# Fitting a nanobody to cytochrome c6

A tryptophan sits in a loop of cytochrome c6 from Euglena gracilis, the only aromatic side chain in a patch of prolines, aliphatic residues and small polar groups. This photosynthetic electron carrier is our target, and the binder is a nanobody.

The target: GGADVFADNCSTCHVNGGNVISAGKVLSKTAIEEYLDGGYTKEAIEYQVRNGKGPMPAWEGVLSEDEIVAVTDYVYTQAGGAWANVS

The starting nanobody: QVQLVESGGGLVQPGGRLRLSCAASGFTGDIFMMQWYRQSPGTERELVAAIIIKYDHPDYGDSVKGRFTISRDNAKTTVYLEMNSLKPEDTATYYCSAIAQSQRYWGRGTQVTVSS

A model of the two together, with the target as the first chain:
């Protein structure tokens, strides 16, 4: 599921919903609303996972369609919940 | 001690070629991703190329797409940047970066100068 996809591919850079590469561009709802085009939506998160941005690699063609959807849903849920206060 | 050591920089004419190498040593676990960045005086550093080591999957900045190729060796400890059709705008210090164990590591850089 999404949690496994995140653990295997994303958590190295986004451990505990943070960002070890770009300070402040963490995966809380508040941060995502501020820095991501389209704000805190599944569509905007999915777009960034597929296409990358700057130091974040594009995952389209690396992860399957099901994996991209699952990790997008996972990030969306965690950003509004467990990661809501990550800074 | 973790180390990233760049080599292969130098002076080259426009249209020329160079191959940069970045040798990684001292890592206790797998390297997730290796990257090349560059920086000219008075500018922010710019991502040039990246490779997700596990998937052997390269990605490139728009300004170098089609001209530069990133690759890794079979031991997954060295990455290369093949630079073709070099332009004066490619003049910069080129830095190797690695992401491993939720940390980012940097090399010391190697200078590339493209001038007629």
């Amino acid at each position: 599921g999404g949690a496994d996809v995140f653990a295997d591919n994303c958590s190295t850079c986004h451990v505990n919903g943070g960002n070890v590469i770009s300070a402040g561009k963490v995966l809380s709802k508040t941060a995502i609303e501020e820095y991501l085009d389209g704000g805190y939506t599944k569509e905007a998160i999915e777009y960034q996972v597929r296409n990358g941005k700057g130091p974040m690699p594009a995952w389209e063609g690396v992860l399957s369609e099901d994996e991209i959807v699952a990790v997008t849903d996972y990030v969306y849920t965690q950003a509004g919940g467990a990661w809501a206060n990550v800074s | 001690q973790v180390q990233l050591v760049e080599s292969g920089g130098g002076l080259v004419q426009p249209g020329g070629r160079l191959r940069l190498s970045c040798a990684a040593s001292g890592f206790t676990g797998d390297i997730f991703m290796m990257q090349w960045y560059r920086q000219s005086p008075g500018t922010e550093r710019e991502l040039v190329a990246a490779i997700i080591i596990k998937y052997d999957h390269p990605d490139y900045g728009d300004s170098v797409k089609g001209r530069f190729t990133i690759s890794r060796d079979n031991a997954k400890t060295t990455v290369y940047l093949e630079m073709n059709s070099l332009k004066p705008e490619d003049t910069a210090t080129y830095y190797c970066s690695a992401i491993a164990q939720s940390q980012r590591y940097w090399g010391r850089g190697t200078q590339v100068t493209v001038s007629s």

All structures and binding effects here are computed, not measured, and may be mistaken. Each design mutates the template, meaning the best binder so far. Residues are numbered sequentially along each chain, not by an antibody scheme.

## 1. Arginine 104 to methionine

Introduced into the binder's CDR3 loop, arginine 104 to methionine greatly improves predicted binding. The starting nanobody has no reliable placement on the target, whereas this one docks with Met104 against the target's Ile21. A flexible, nonpolar side chain probably suits that hydrophobic neighbor better than a charged one. This design becomes the template.

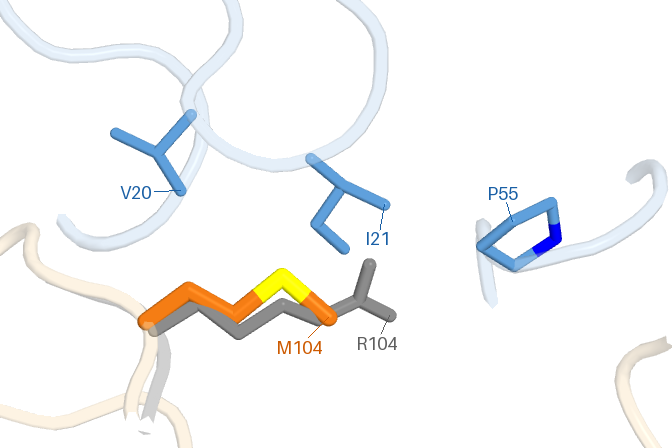
Arginine 104 to methionine, with the old side chain in gray, the new one in orange, and target residues Val20, Ile21 and Pro55 in blue. Only one of the repeated predictions is pictured each time, with dashes for its possible hydrogen bonds; the description keeps to bonds found in a majority of the models.

## 2. Phenylalanine 32 to tyrosine

The phenylalanine 32 to tyrosine variant seems, in the model, to bind less strongly than the template. Phe32, in CDR1, rests against the target's Asn9, Thr12, Cys13 and Trp59. Tyrosine adds a hydrogen bond to the Asn9 backbone but loses Trp59. Perhaps the new bond does not repay the cost of taking a hydroxyl out of water.

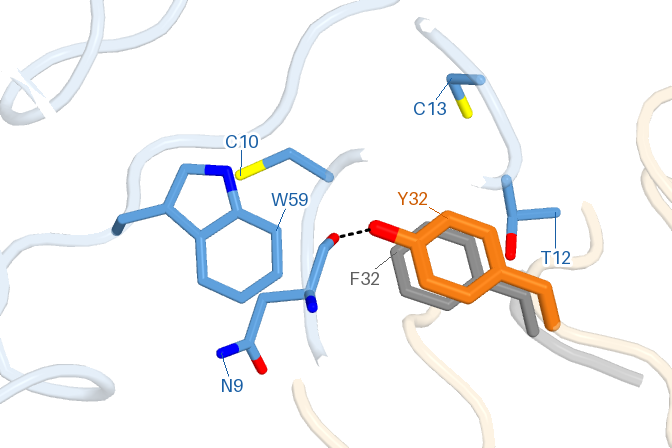
Phenylalanine 32 to tyrosine, beside target residues Asn9, Thr12, Cys13 and Trp59.

## 3. Isoleucine 52 to leucine, alanine 100 to tyrosine

Together, isoleucine 52 to leucine and alanine 100 to tyrosine have a favorable predicted effect on binding. Leu52, in CDR2, meets the target's Pro57 and Trp59 just as isoleucine does, while position 100, in CDR3, makes no lasting contact before or after. The binder's Tyr55 stops packing against target Asn9, and its Ile99 leaves target Cys13.

These contacts do not explain the gain, and neither mutation can take the credit alone. Both join the template.

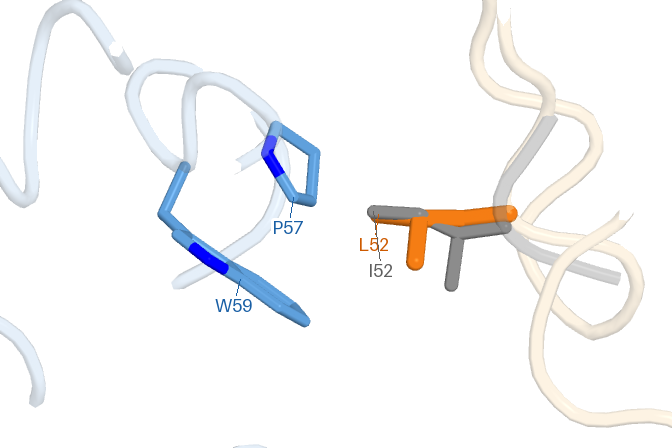
Isoleucine 52 to leucine, with the target's Pro57 and Trp59.

## 4. Histidine 57 to isoleucine

Following histidine 57 to isoleucine, the nanobody is predicted to bind more weakly. His57, in CDR2, hydrogen-bonds to the backbone of target Ala58 and leans on Val62. Isoleucine keeps the Val62 contact, but its side chain cannot hydrogen-bond. The binder's Asp59 also loses its bond to Ala58 and its contact with target Pro57. A new contact between framework Leu47 and target Pro55 apparently does not compensate.

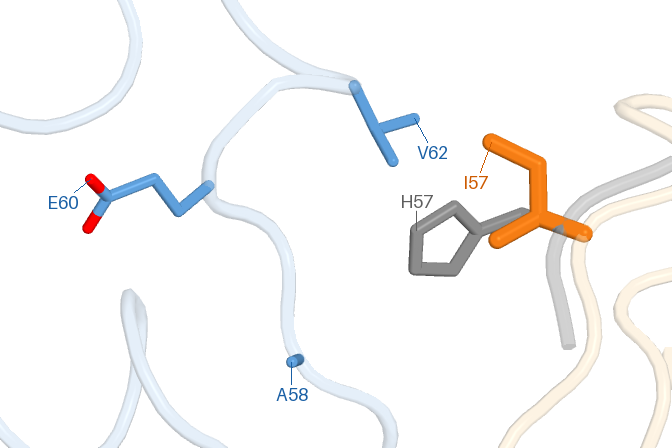
Histidine 57 to isoleucine, near target residues Ala58, Glu60 and Val62.

## 5. Isoleucine 99 to leucine

Isoleucine 99 to leucine yields a looser binder in the prediction. This CDR3 side chain gives up the target's Ile21 for Thr12 and Cys13. The two isomers differ in where they branch, so shape is the likely cause, and the template keeps Ile99.

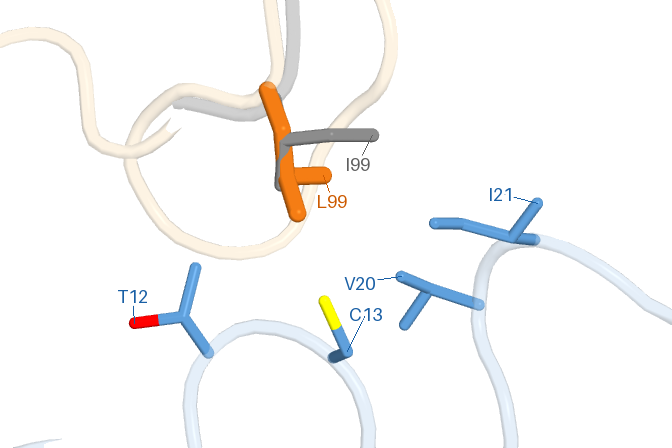
Isoleucine 99 to leucine, among target residues Thr12, Cys13, Val20 and Ile21.

## 6. Histidine 57 to tyrosine

When introduced into the template, histidine 57 to tyrosine impairs computed binding. The larger ring touches the target's Gly61 and Val62 but lacks histidine's bond to the Ala58 backbone. Binder Tyr55 also loses target Trp59, and binder Asp59 loses target Pro57. Both replacements for His57 forfeit the same hydrogen bond, which suggests that it matters.

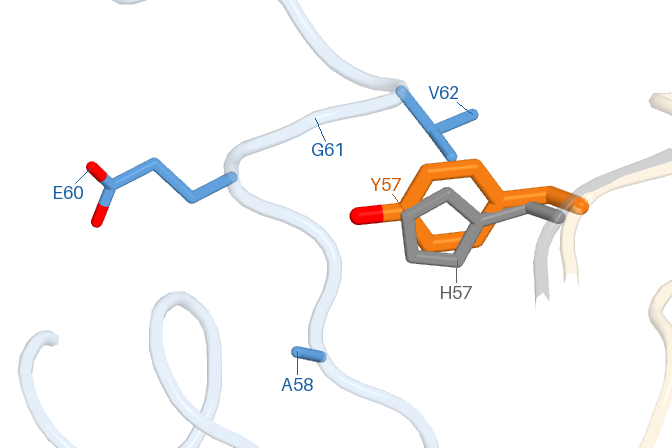
Histidine 57 to tyrosine, with target residues Ala58, Glu60, Gly61 and Val62.

## 7. Phenylalanine 32 to lysine, serine 102 to arginine

The variant with phenylalanine 32 to lysine and serine 102 to arginine is expected to bind far less strongly than the template. Of the ring's target partners, Lys32 retains only Thr12. In CDR3, Arg102 still touches target Val15 but loses serine's hydrogen bond to the Thr12 backbone. Binder Ile99 picks up Thr12, while His57 loses its bond to target Ala58. Either new positive charge could be poorly accommodated, and their effects cannot be separated.

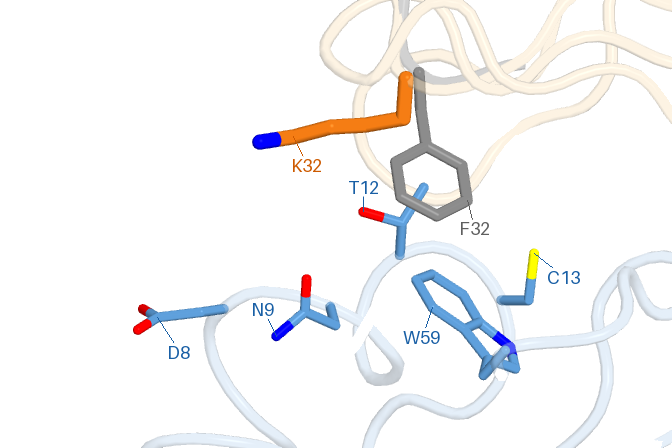
Phenylalanine 32 to lysine, beside target residues Asp8, Asn9, Thr12, Cys13 and Trp59.

## 8. Serine 102 to tyrosine, methionine 104 to tyrosine

The predicted effect of serine 102 to tyrosine with methionine 104 to tyrosine is strongly unfavorable. Tyr102 spreads over the target's Ser11, Thr12 and Val15 without serine's backbone bond, and Tyr104 stays on Ile21. Binder Ile99 gains target Cys13, but His57 loses its bond to target Ala58, and Asp59 leaves target Pro57. Bulky rings in CDR3 may shift the nanobody enough to disturb CDR2.

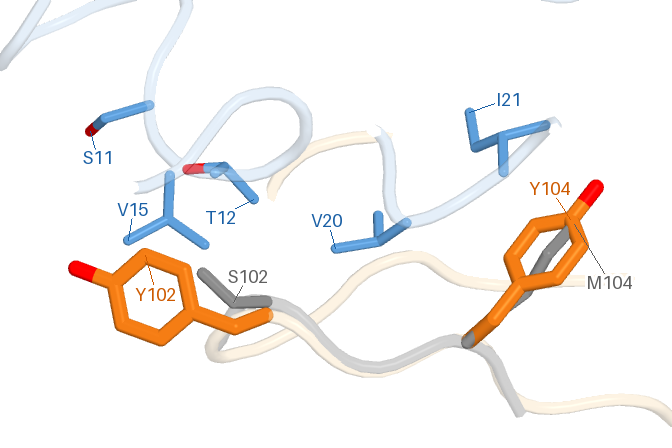
Serine 102 and methionine 104 to tyrosine, with target residues Ser11, Thr12, Val15, Val20 and Ile21.

## 9. Leucine 52 to asparagine, serine 102 to glutamine

After leucine 52 to asparagine and serine 102 to glutamine, modelled binding is much weaker. In the template, Leu52 covers the target's Pro57 and Trp59, and Ser102 engages its Thr12 and Val15. The variant cannot be placed with confidence, so it has no new contacts to interpret. A polar amide probably suits the proline and tryptophan rings poorly, though the longer side chain at 102 may contribute.

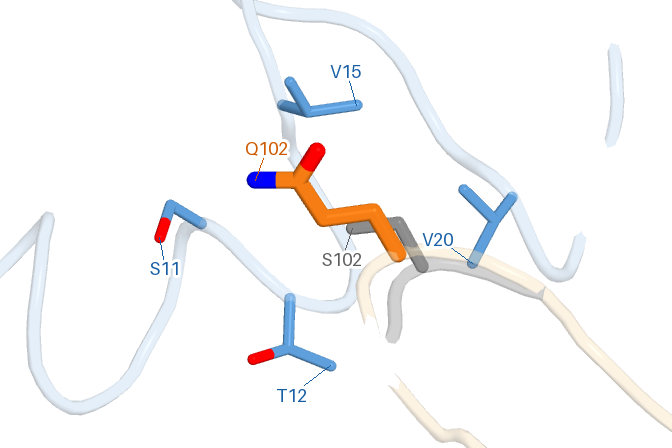
Serine 102 to glutamine, near target residues Ser11, Thr12, Val15 and Val20.

## 10. Phenylalanine 32 to leucine

Phenylalanine 32 to leucine is predicted to give a looser binder. Leucine keeps the target's Thr12 but loses Asn9, Cys13 and Trp59, while binder Ile99 gains Thr12. Being hydrophobic seems insufficient here without the breadth of a ring.

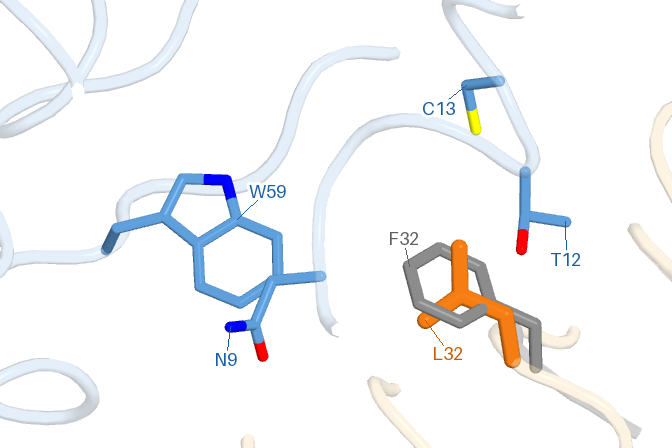
Phenylalanine 32 to leucine, with target residues Asn9, Thr12, Cys13 and Trp59.

## 11. Methionine 104 to threonine

Placed in the template, methionine 104 to threonine impairs predicted binding. Where methionine lies against the target's Ile21, threonine only grazes Val20 and Ile21, and binder His57 loses its bond to target Ala58. Threonine is probably too short and polar for this spot.

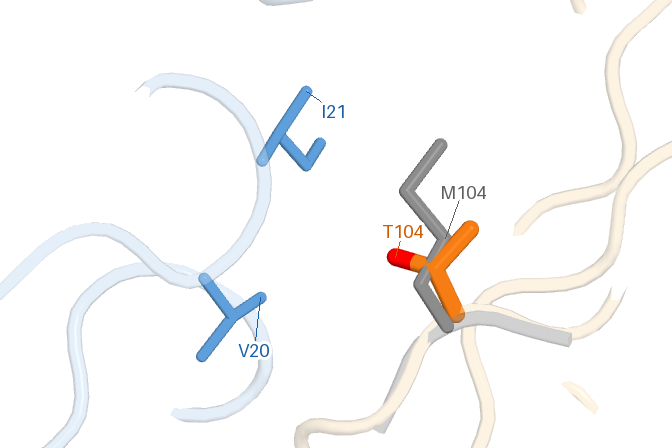
Methionine 104 to threonine, beside the target's Val20 and Ile21.

## 12. Tyrosine 55 to histidine

The tyrosine 55 to histidine variant appears, by computation, to bind about as strongly as the template. Tyr55, in CDR2, hydrogen-bonds to the target's Asn9 and touches Trp59 and Val62. Histidine keeps only Val62, so the contacts do not explain why so little changes. The template retains tyrosine.

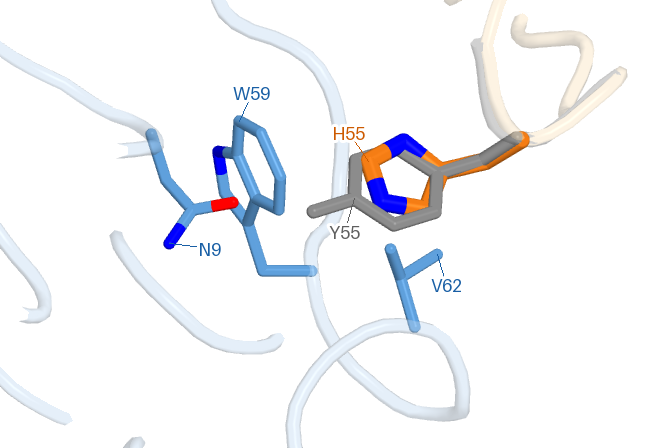
Tyrosine 55 to histidine, with target residues Asn9, Trp59 and Val62.

## 13. Leucine 52 to histidine

Leucine 52 to histidine is highly unfavorable for predicted binding. Leucine's fit against the target's Pro57 and Trp59 gives way to a complex with no dependable arrangement. This time position 52 changes alone, supporting the idea that this surface prefers a nonpolar partner.

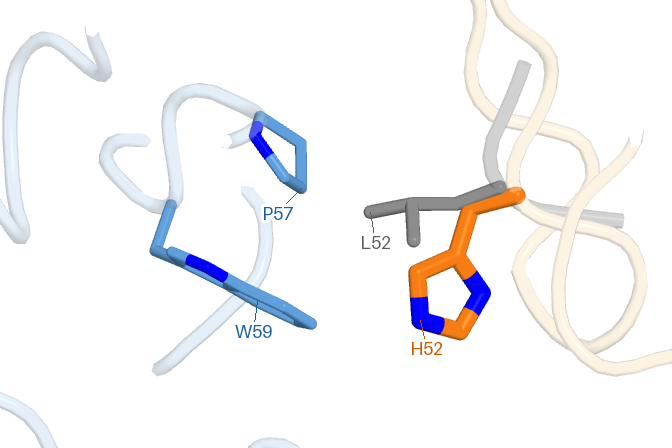
Leucine 52 to histidine, next to the target's Pro57 and Trp59.

## 14. Leucine 52 to glutamate, tyrosine 55 to arginine

Following leucine 52 to glutamate and tyrosine 55 to arginine, the nanobody is expected to bind far more weakly. Both original residues touch the target's Trp59, and with charges in their place no convincing docking emerges. The earlier single mutations make position 52 the likelier cause, but this pair cannot establish that.

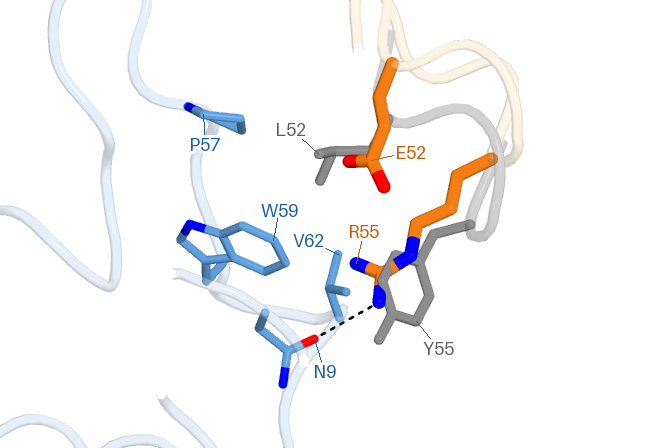
Leucine 52 to glutamate and tyrosine 55 to arginine, with target residues Asn9, Pro57, Trp59 and Val62.

## 15. Phenylalanine 32 to tryptophan

Applied to the template, phenylalanine 32 to tryptophan yields a tighter predicted binder. Trp32 lies against the target's Asn9 and Thr12 and gives up Cys13 and Trp59, so its set of partners does not explain the gain. The broad indole ring may cover this helical surface more snugly. This design becomes the template.

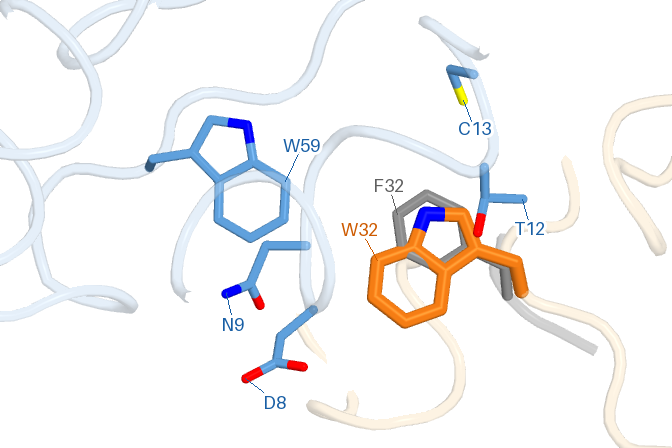
Phenylalanine 32 to tryptophan, beside target residues Asp8, Asn9, Thr12, Cys13 and Trp59.

## 16. Leucine 52 to lysine

Introduced into the new template, leucine 52 to lysine severely impairs modelled binding. Without leucine on the target's Pro57 and Trp59, the nanobody's placement again becomes uncertain. Burying a charge against those rings is probably too costly, and Leu52 stays.

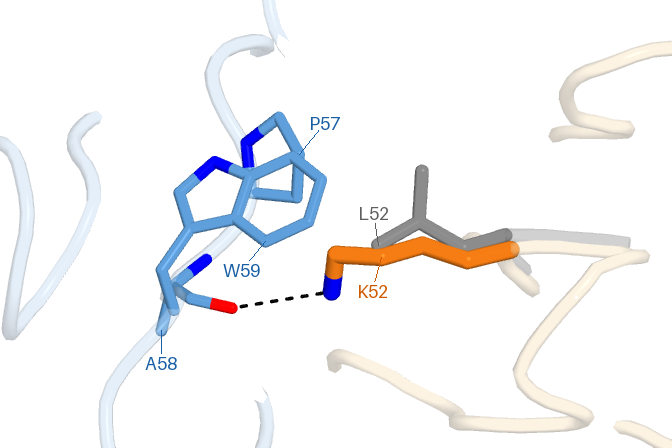
Leucine 52 to lysine, near target residues Pro57, Ala58 and Trp59.

## The resulting nanobody

Design 15 is the best overall, carrying phenylalanine 32 to tryptophan, isoleucine 52 to leucine, alanine 100 to tyrosine and arginine 104 to methionine. It is predicted to bind far better than the start, with moderate confidence in the modelled interface.

Its sequence: QVQLVESGGGLVQPGGRLRLSCAASGFTGDIWMMQWYRQSPGTERELVAAILIKYDHPDYGDSVKGRFTISRDNAKTTVYLEMNSLKPEDTATYYCSAIYQSQMYWGRGTQVTVSS

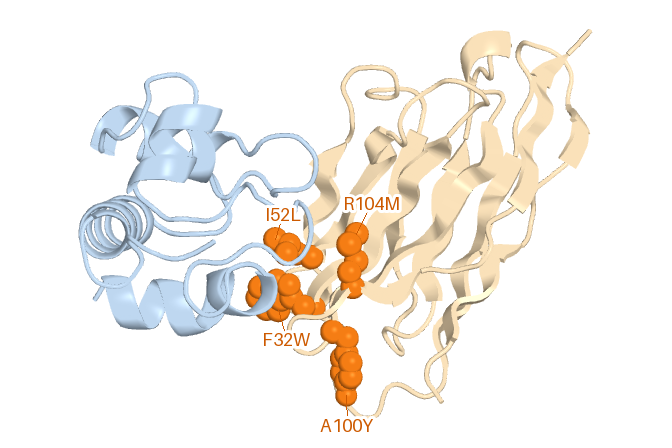
The final complex, with the target in pale blue, the binder in pale orange and side chains that differ from the start as orange spheres.

## What this target wants

The predictions favor nonpolar side chains on two patches. Binder Leu52 covers the target's Pro57 and Trp59, with Met33 also on Pro57, while binder Ile99 and the long, flexible Met104 meet target Ile21. Against the target helix at Asn9 and Thr12, position 32 does best with a broad ring lacking a hydroxyl: tryptophan first, then phenylalanine.

They also favor keeping hydrogen bonds to the target backbone, from binder His57 and Asp59 to Ala58 and from Ser102 to Thr12. The case is clearest for His57, since Asp59 is never mutated and Ser102 never alone. Binder position 55 accepts either tyrosine or histidine.

Above all, the predictions argue against polar or charged residues at binder position 52. They also disfavor arginine or threonine at 104, leucine at 32 or 99, and paired tyrosines at 102 and 104.